Mutations in a minibinder against beta-hydroxyacyl-ACP dehydratase

The target was beta-hydroxyacyl-ACP dehydratase from Acetobacteraceae.

Target sequence: MSGRELGSFVIAADHPCLPGHFPGRPLVPGVVLLDEVFALVAADPGMTGRVVGGLANAKFLNPVRADQRVMVRIDRTVPNRLGFSCSVAEAEVLTGVLLLGEPA

Starting binder sequence: PLRLEDITLRLVFVNAATGEVLHELPLAPDAPVEIDNPYDGVTVSLDPEEALRRVGEPMPFHALYDEDGRPAYVEAIRVTRRERR

Predicted complex (target, then binder):
């Protein structure tokens, strides 16, 4: 794991998307995980006025279940791109790239 | 003719009954967008030229169902024209 630890989040077992995804075998939907990552990045003071301009790619490597703590790390390798990775108990669950933009 | 700078791409998570957007994520319009989630059964690959062809209609790619088997939520990509200022 390279880069800077940004923070973590937990999706509670009563999250309304879980009963339909999937009945009897709840898994956190990918869009819910991505929304949490965007929120952590947007709140990061290290953004220095830059904003998240959009998702370029995401690859989900392991399932995430309710009540698991997801740790988010970020790495700036080039000026306009932010790599991110998410882990549960040191196993990678999600990686991707966000594009950064200037504030309006 | 429309250009990539004239459109906005967003991933939306929508209440299927009401049409309310519950979550909304911007997507990069100037490069291919790739989402690979075998656990949701989702694979999205959208190149910029395809996005230009899809302006105006949502492209749904995933749905969640309630206990009665009715759609509760829909995930879609929306490509819309930017408003000029």
């Amino acid at each position: 794991m390279s880069g800077r630890e940004l923070g973590s989040f937990v999706i509670a077992a009563d999250h309304p998307c879980l009963p339909g995804h999937f009945p009897g075998r709840p898994l956190v939907p990918g869009v819910v995980l991505l929304d949490e990552v965007f929120a952590l990045v947007a709140a990061d003071p290290g953004m220095t006025g830059r904003v998240v301009g959009g998702l370029a790619n995401a690859k989900f490597l392991n399932p995430v279940r309710a009540d698991q703590r997801v740790m988010v790390r970020i790495d700036r390798t080039v000026p306009n791109r932010l790599g991110f990775s998410c882990s549960v108990a040191e196993a990678e669950v999600l990686t991707g790239v966000l594009l950064l933009g200037e504030p309006a | 003719p429309l250009r990539l700078e004239d459109i906005t791409l967003r991933l939306v998570f929508v209440n299927a009954a009401t049409g309310e957007v519950l979550h909304e994520l911007p997507l990069a319009p100037d490069a291919p967008v790739e989402i690979d989630n075998p656990y949701d059964g989702v694979t999205v690959s959208l190149d910029p030229e395809e996005a230009l062809r899809r302006v105006g209609e949502p492209m749904p790619f995933h749905a969640l169902y309630d206990e009665d088997g009715r759609p509760a939520y829909v995930e879609a990509i929306r490509v819309t024209r930017r408003e000029r200022r």

All structures and binding changes were predicted by a computational model, not measured.

The first variant carried D36P, at a binder strand residue whose backbone hydrogen-bonded to target A58 and F60. The mutation was expected to hurt greatly, and no reliable complex was predicted. Proline lacks an amide hydrogen and probably broke the pairing between binder and target strands.

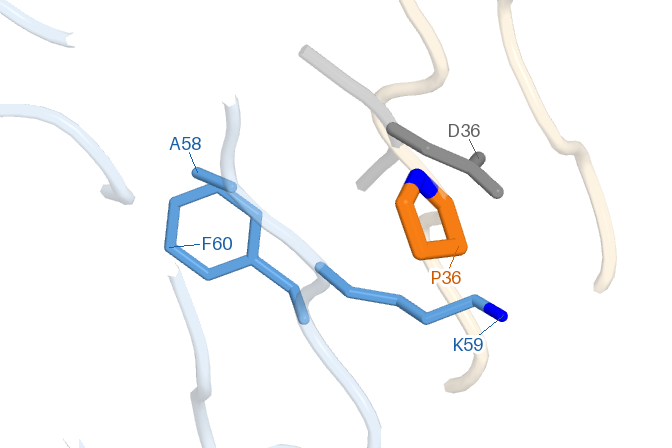
D36P beside target A58, K59 and F60, with the old side chain gray, the new one orange and target residues blue. The close-ups each come from a single predicted structure, whose polar contacts are dashed; the text goes by what most predictions agree on, which may be fewer bonds.

Y73W enlarged a binder side chain that grazed target P16. Predicted binding was essentially unchanged. Tryptophan packed against target P16 and C17, but the added contact apparently mattered little.

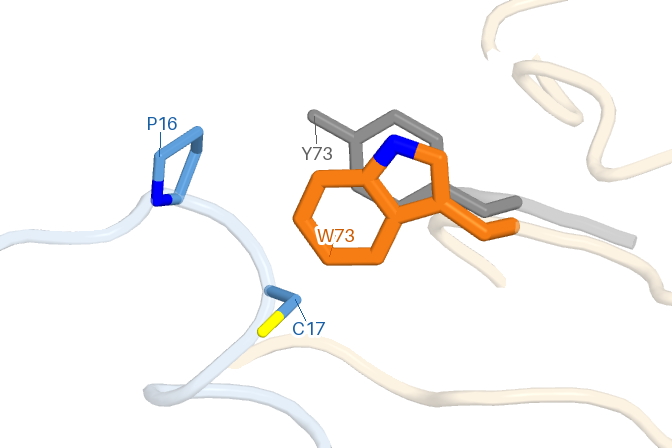
Y73W beside target P16 and C17.

L11M/L27S replaced binder leucines lying against target V31 and L55, respectively. This pair was expected to hurt. M11 made no stable contact, S27 only brushed target G53 to L55, and binder P26 and A28 lost contacts with that stretch. Reduced hydrophobic packing at either site could have been responsible.

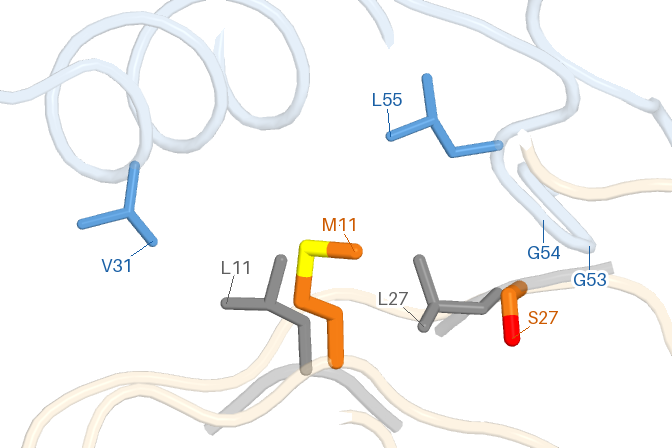
L11M/L27S with target V31, G53, G54 and L55.

F13V shortened a binder side chain resting on target C17 and V31. The model anticipated little difference. Valine retained only the V31 contact, suggesting that the ring was dispensable in this pose.

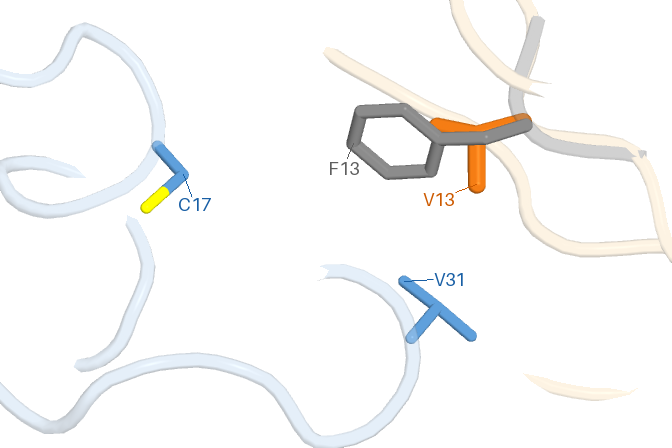
F13V beside target C17 and V31.

In L25Y/A28T, binder L25 had packed against target helix residues L34 and F38, while A28 had touched target L99 and hydrogen-bonded to the L55 backbone. The variant was expected to hurt binding. Y25 lost L34 and T28 lost the hydrogen bond. Tyrosine may have fitted the helix poorly, although the mutations were not separated.

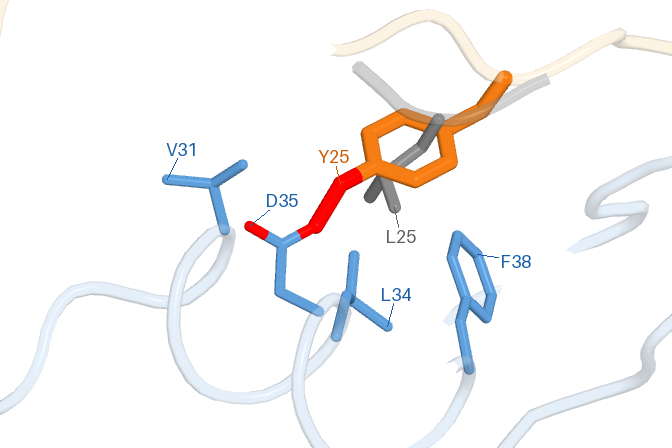
L25Y beside target V31, L34, D35 and F38.

P26V altered a binder residue that contacted target F38, G53 and G54 and formed a backbone hydrogen bond with L55. No appreciable effect was predicted. Valine only grazed F38 and G53, and neither it nor binder A28 bonded to L55, so those bonds appeared nonessential.

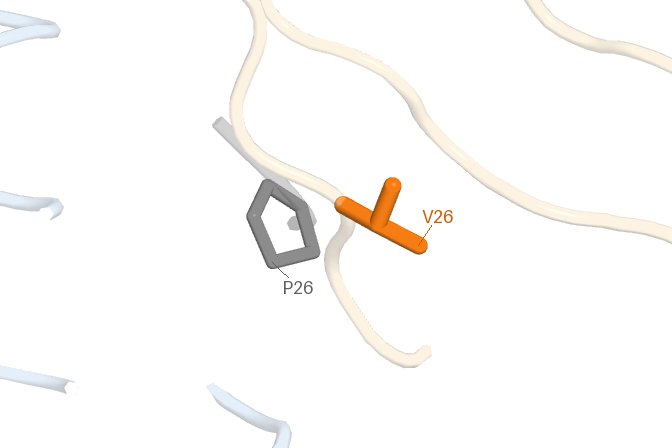
P26V, with the parent superimposed on the variant's pose.

Binder L64, which lay against target H21, was changed in L64F. The expected effect was neutral. Phenylalanine also reached target P29, so there seemed to be room for a ring but little reward.

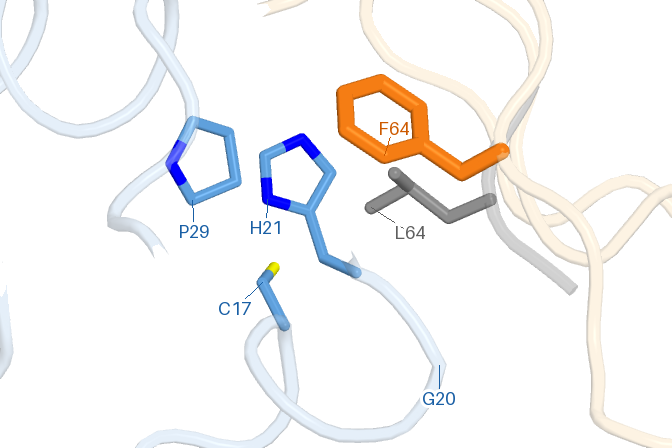
L64F among target C17, G20, H21 and P29.

V33R changed a binder strand residue in light contact with target L55 and A56. It was expected to hurt severely, and the model could not place the binder with confidence. A long, charged side chain probably suited this nonpolar spot poorly.

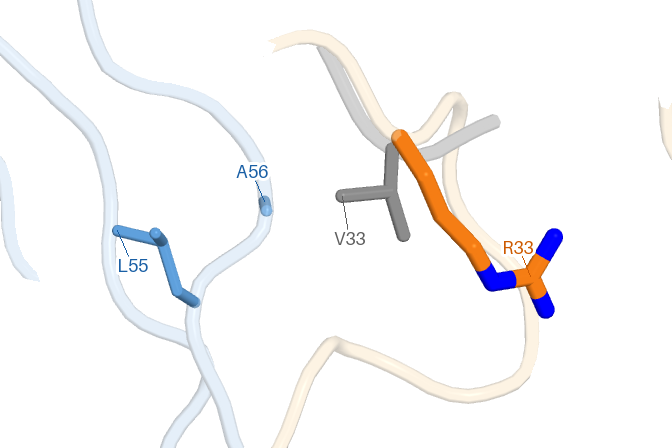
V33R beside target L55 and A56.

E34S/I35W followed on the same strand, where binder E34 paired with the backbone of target A56 and A58, and I35 touched L55. The combination was expected to hurt, and no dependable pose emerged. Serine can make the same backbone bonds, so crowding by tryptophan was a plausible but untested cause.

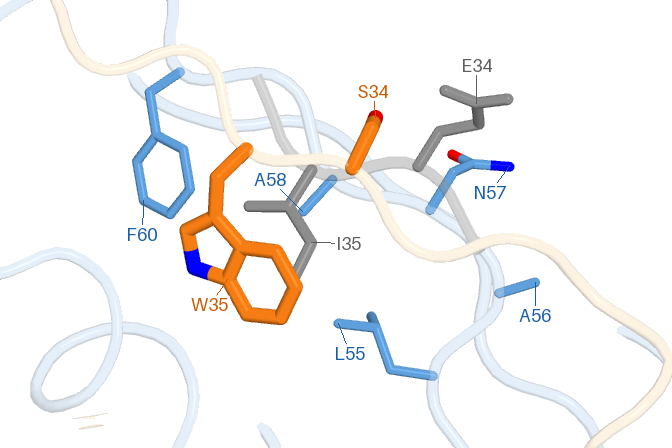
E34S/I35W superimposed on the parent's pose, with target L55 to A58 and F60.

L64Q/E75V replaced binder residues touching target H21 and V31, respectively. Predicted binding stayed level. Q64 made no lasting contact, V75 merely brushed V31, and binder D40 lost its hydrogen bond to H21. Neither original side chain seemed critical in this pose.

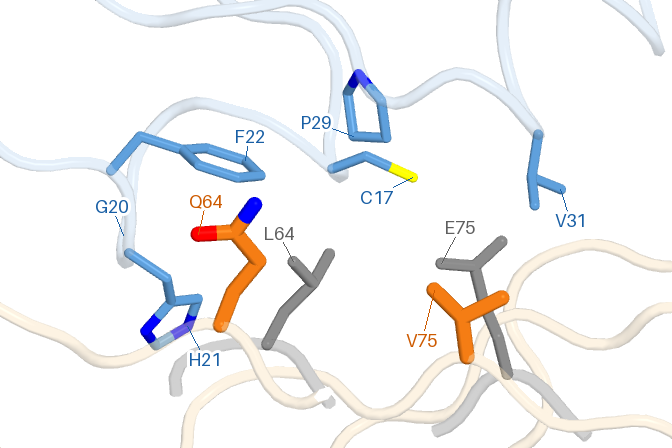
L64Q/E75V near target H21, P29 and V31.

E75H changed that binder glutamate beside target V31 on its own. It was expected neither to help nor to hurt. Histidine touched V31 only lightly, but binder H23 and L25 gained contact with it, perhaps compensating. The starting design remained the parent.

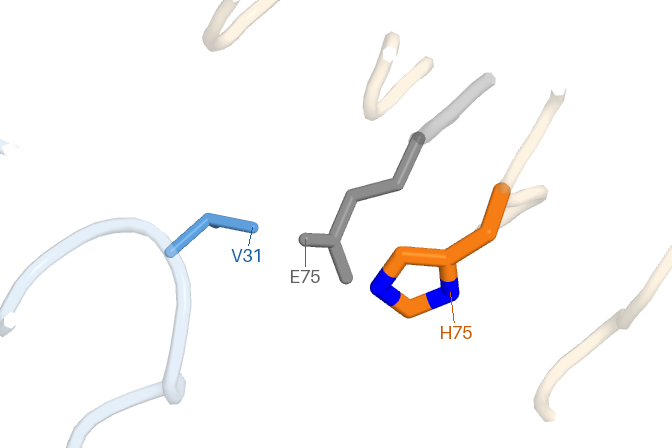
E75H beside target V31.

D40R reversed the charge of a binder loop residue that hydrogen-bonded to target H21 and the G30 backbone. It was expected to help greatly, and the variant became the parent. Arginine itself made no persistent contact, but the binder shifted. Its F13 reached target P29 and its H23 reached C17 and V31, while its P26 left G53 to L55. Binder E75 now hydrogen-bonded to the backbone of target G30 and V31. Removing the aspartate may have freed this site for the glutamate and allowed a better overall fit.

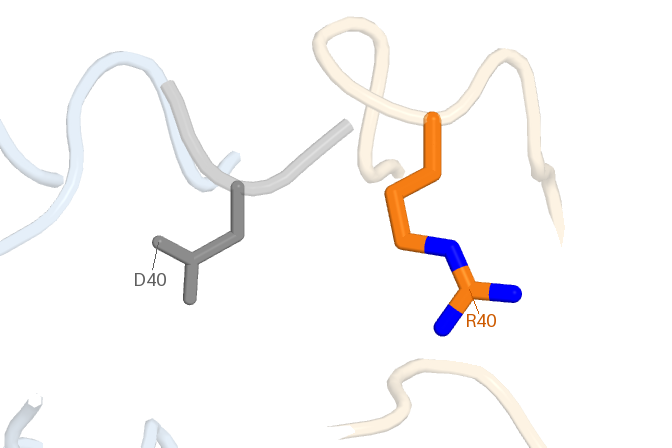
D40R, with the preceding parent superimposed on the variant's pose.

L64Q/Y73I was made in the shifted pose, where binder L64 rested on target L27 and P29, and Y73 on P19. These mutations were expected to hurt substantially, leaving no credible complex. Both probably weakened the nonpolar cover over this target loop. L64Q had been tolerated earlier, but with different neighbors, so neither could be singled out.

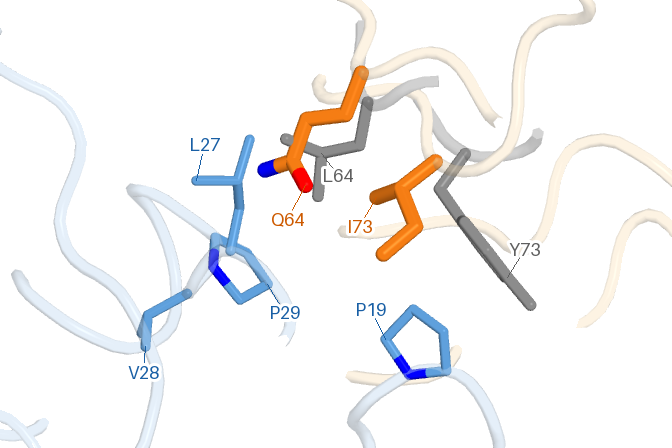
L64Q/Y73I superimposed on the parent's pose, with target P19, L27, V28 and P29.

V33Y/E67I altered binder residues packed against target L55 and P23, respectively. The variant was expected to hurt markedly. Both contacts persisted, and only that between binder P38 and target K59 disappeared, which did not readily explain the result. Together with V33R, it hinted that binder position 33 disfavored bulk.

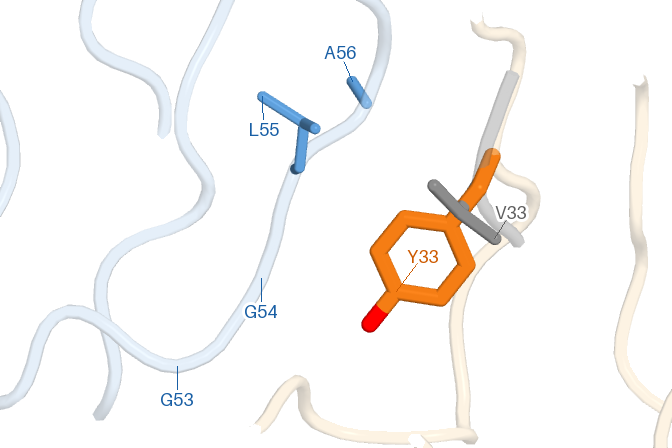
V33Y beside target G53 to A56.

H23T/E75K targeted polar binder residues. H23 had touched target C17, V31 and V32 and hydrogen-bonded to D35, while E75 had packed against P29 and V31 and bonded to the G30 and V31 backbone. A large loss of binding was predicted, with no trustworthy pose. Threonine was probably too short to replace histidine, and lysine cannot accept hydrogen bonds from backbone amides, so either could have contributed.

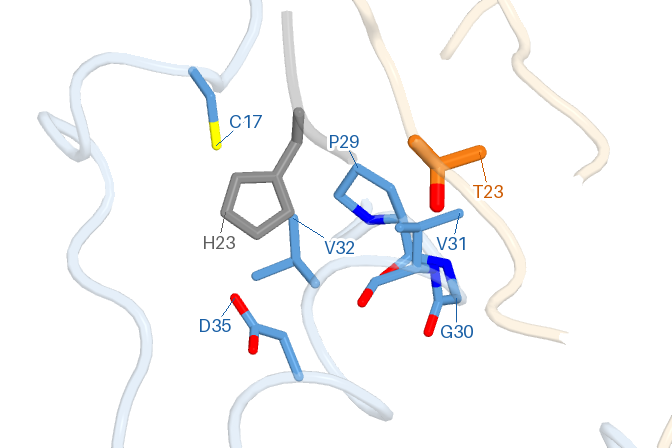
H23T superimposed on the parent's pose, with target C17, P29 to V32 and D35.

A28R/P38D changed binder loop residues, of which A28 hydrogen-bonded to the target G53 backbone and P38 touched K59. The pair was expected to help and was carried forward with D40R as the new parent. R28 kept its bond and packed along target G53, G54 and L99. D38 contacted target K59 and L61 and formed a backbone hydrogen bond with F60, while binder Y39 settled onto F60 to N62. Replacing proline supplied an amide hydrogen that probably extended the strand pairing, although the arginine's packing may also have contributed.

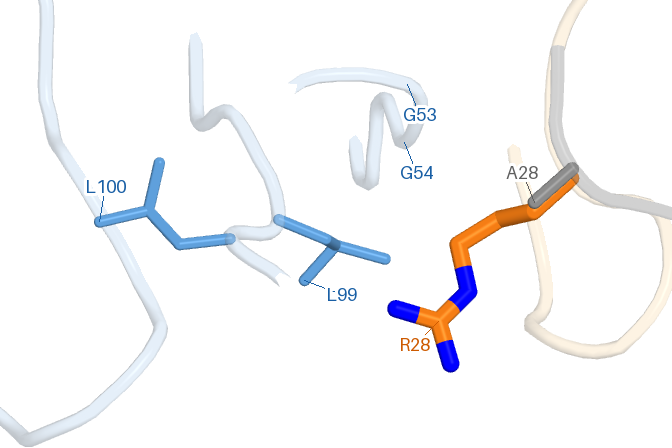
A28R beside target G53, G54, L99 and L100.

In N37H/E75L, binder N37 had grazed target F60 and E75 had hydrogen-bonded to the G30 and V31 backbone. The changes were expected to hurt considerably. H37 packed against F60 and binder D38 gained a salt bridge with target K59, but L75 retained only packing against V31. Binder L27, R28 and V33 also lost contacts. Loss of the glutamate's hydrogen bonds was a likely cause.

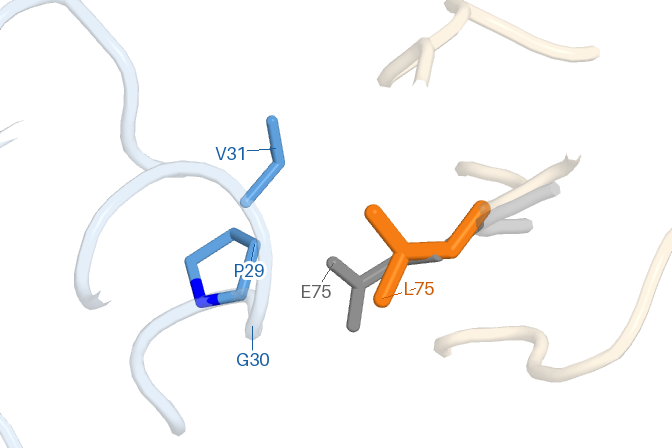
E75L beside target P29, G30 and V31.

E34L/F61Y modified binder E34, paired with the backbone of target A56 and A58, and binder F61, lightly touching target V31 and F60. The predicted effect was negligible, and the parent was kept. L34 preserved the pairing and added contact with target N57, while Y61 remained peripheral. Position 34 apparently contributed mainly through its backbone.

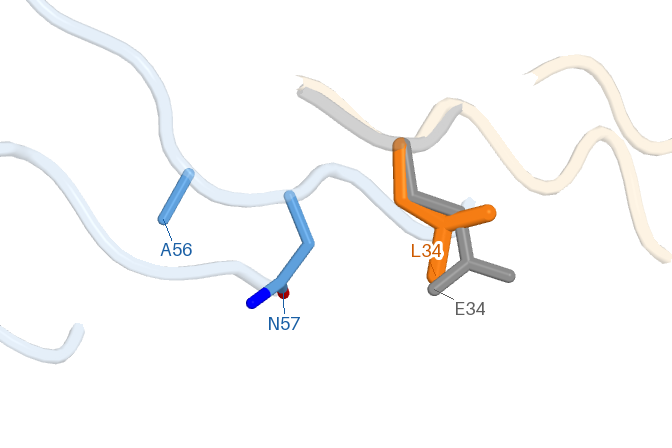
E34L beside target A56 and N57.

E75R replaced only the binder glutamate bonded to the backbone of target G30 and V31. This was expected to hurt badly, and no convincing pose was found. The exposed amides at the start of a helix favor a negatively charged acceptor, which arginine cannot provide. That would fit every replacement of E75 after the shift, whereas valine and histidine had been tolerated before these bonds formed.

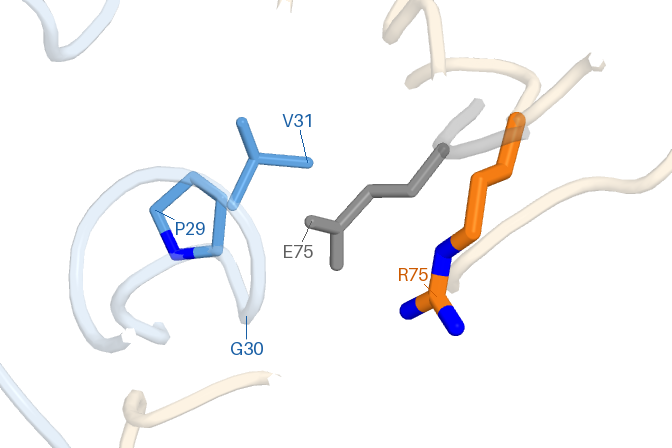
E75R superimposed on the parent's pose, with target P29, G30 and V31.

The best design was A28R/P38D/D40R, which had a confidently modelled interface and was expected to bind far better than the starting design.

Final binder sequence: PLRLEDITLRLVFVNAATGEVLHELPLRPDAPVEIDNDYRGVTVSLDPEEALRRVGEPMPFHALYDEDGRPAYVEAIRVTRRERR

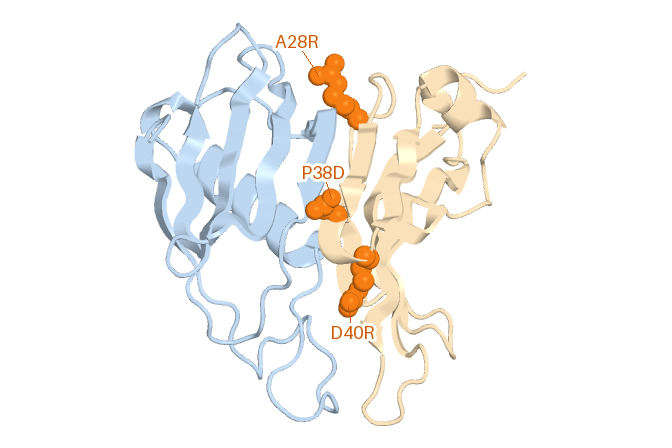
The final complex, with the target pale blue, the binder pale orange and side chains differing from the start shown as orange spheres.

Overall, the predictions favored a binder strand paired with target A56 to F60 through the backbone of binder positions 34, 36 and 38. They disfavored proline at 36 and, less certainly, at 38, as well as bulky residues at 33 and possibly 35. In the best design, binder D36 also formed a salt bridge with target K59, and Y39 covered F60 to P63.

At the target helix, the predictions favored glutamate at binder position 75 for the G30 and V31 backbone, with arginine rather than aspartate at 40. Positive or hydrophobic replacements at 75 were disfavored in that pose. Evidence from paired mutations further supported keeping binder H23 against target D35, leucines at 11, 25 and 27 against V31, L34, F38 and L55, and L64 and Y73 over the loop from P19 to L27, and adding arginine at 28 beside G53 and L99. Extra packing alone, as with binder W73 or F64 in the starting pose, brought no predicted gain.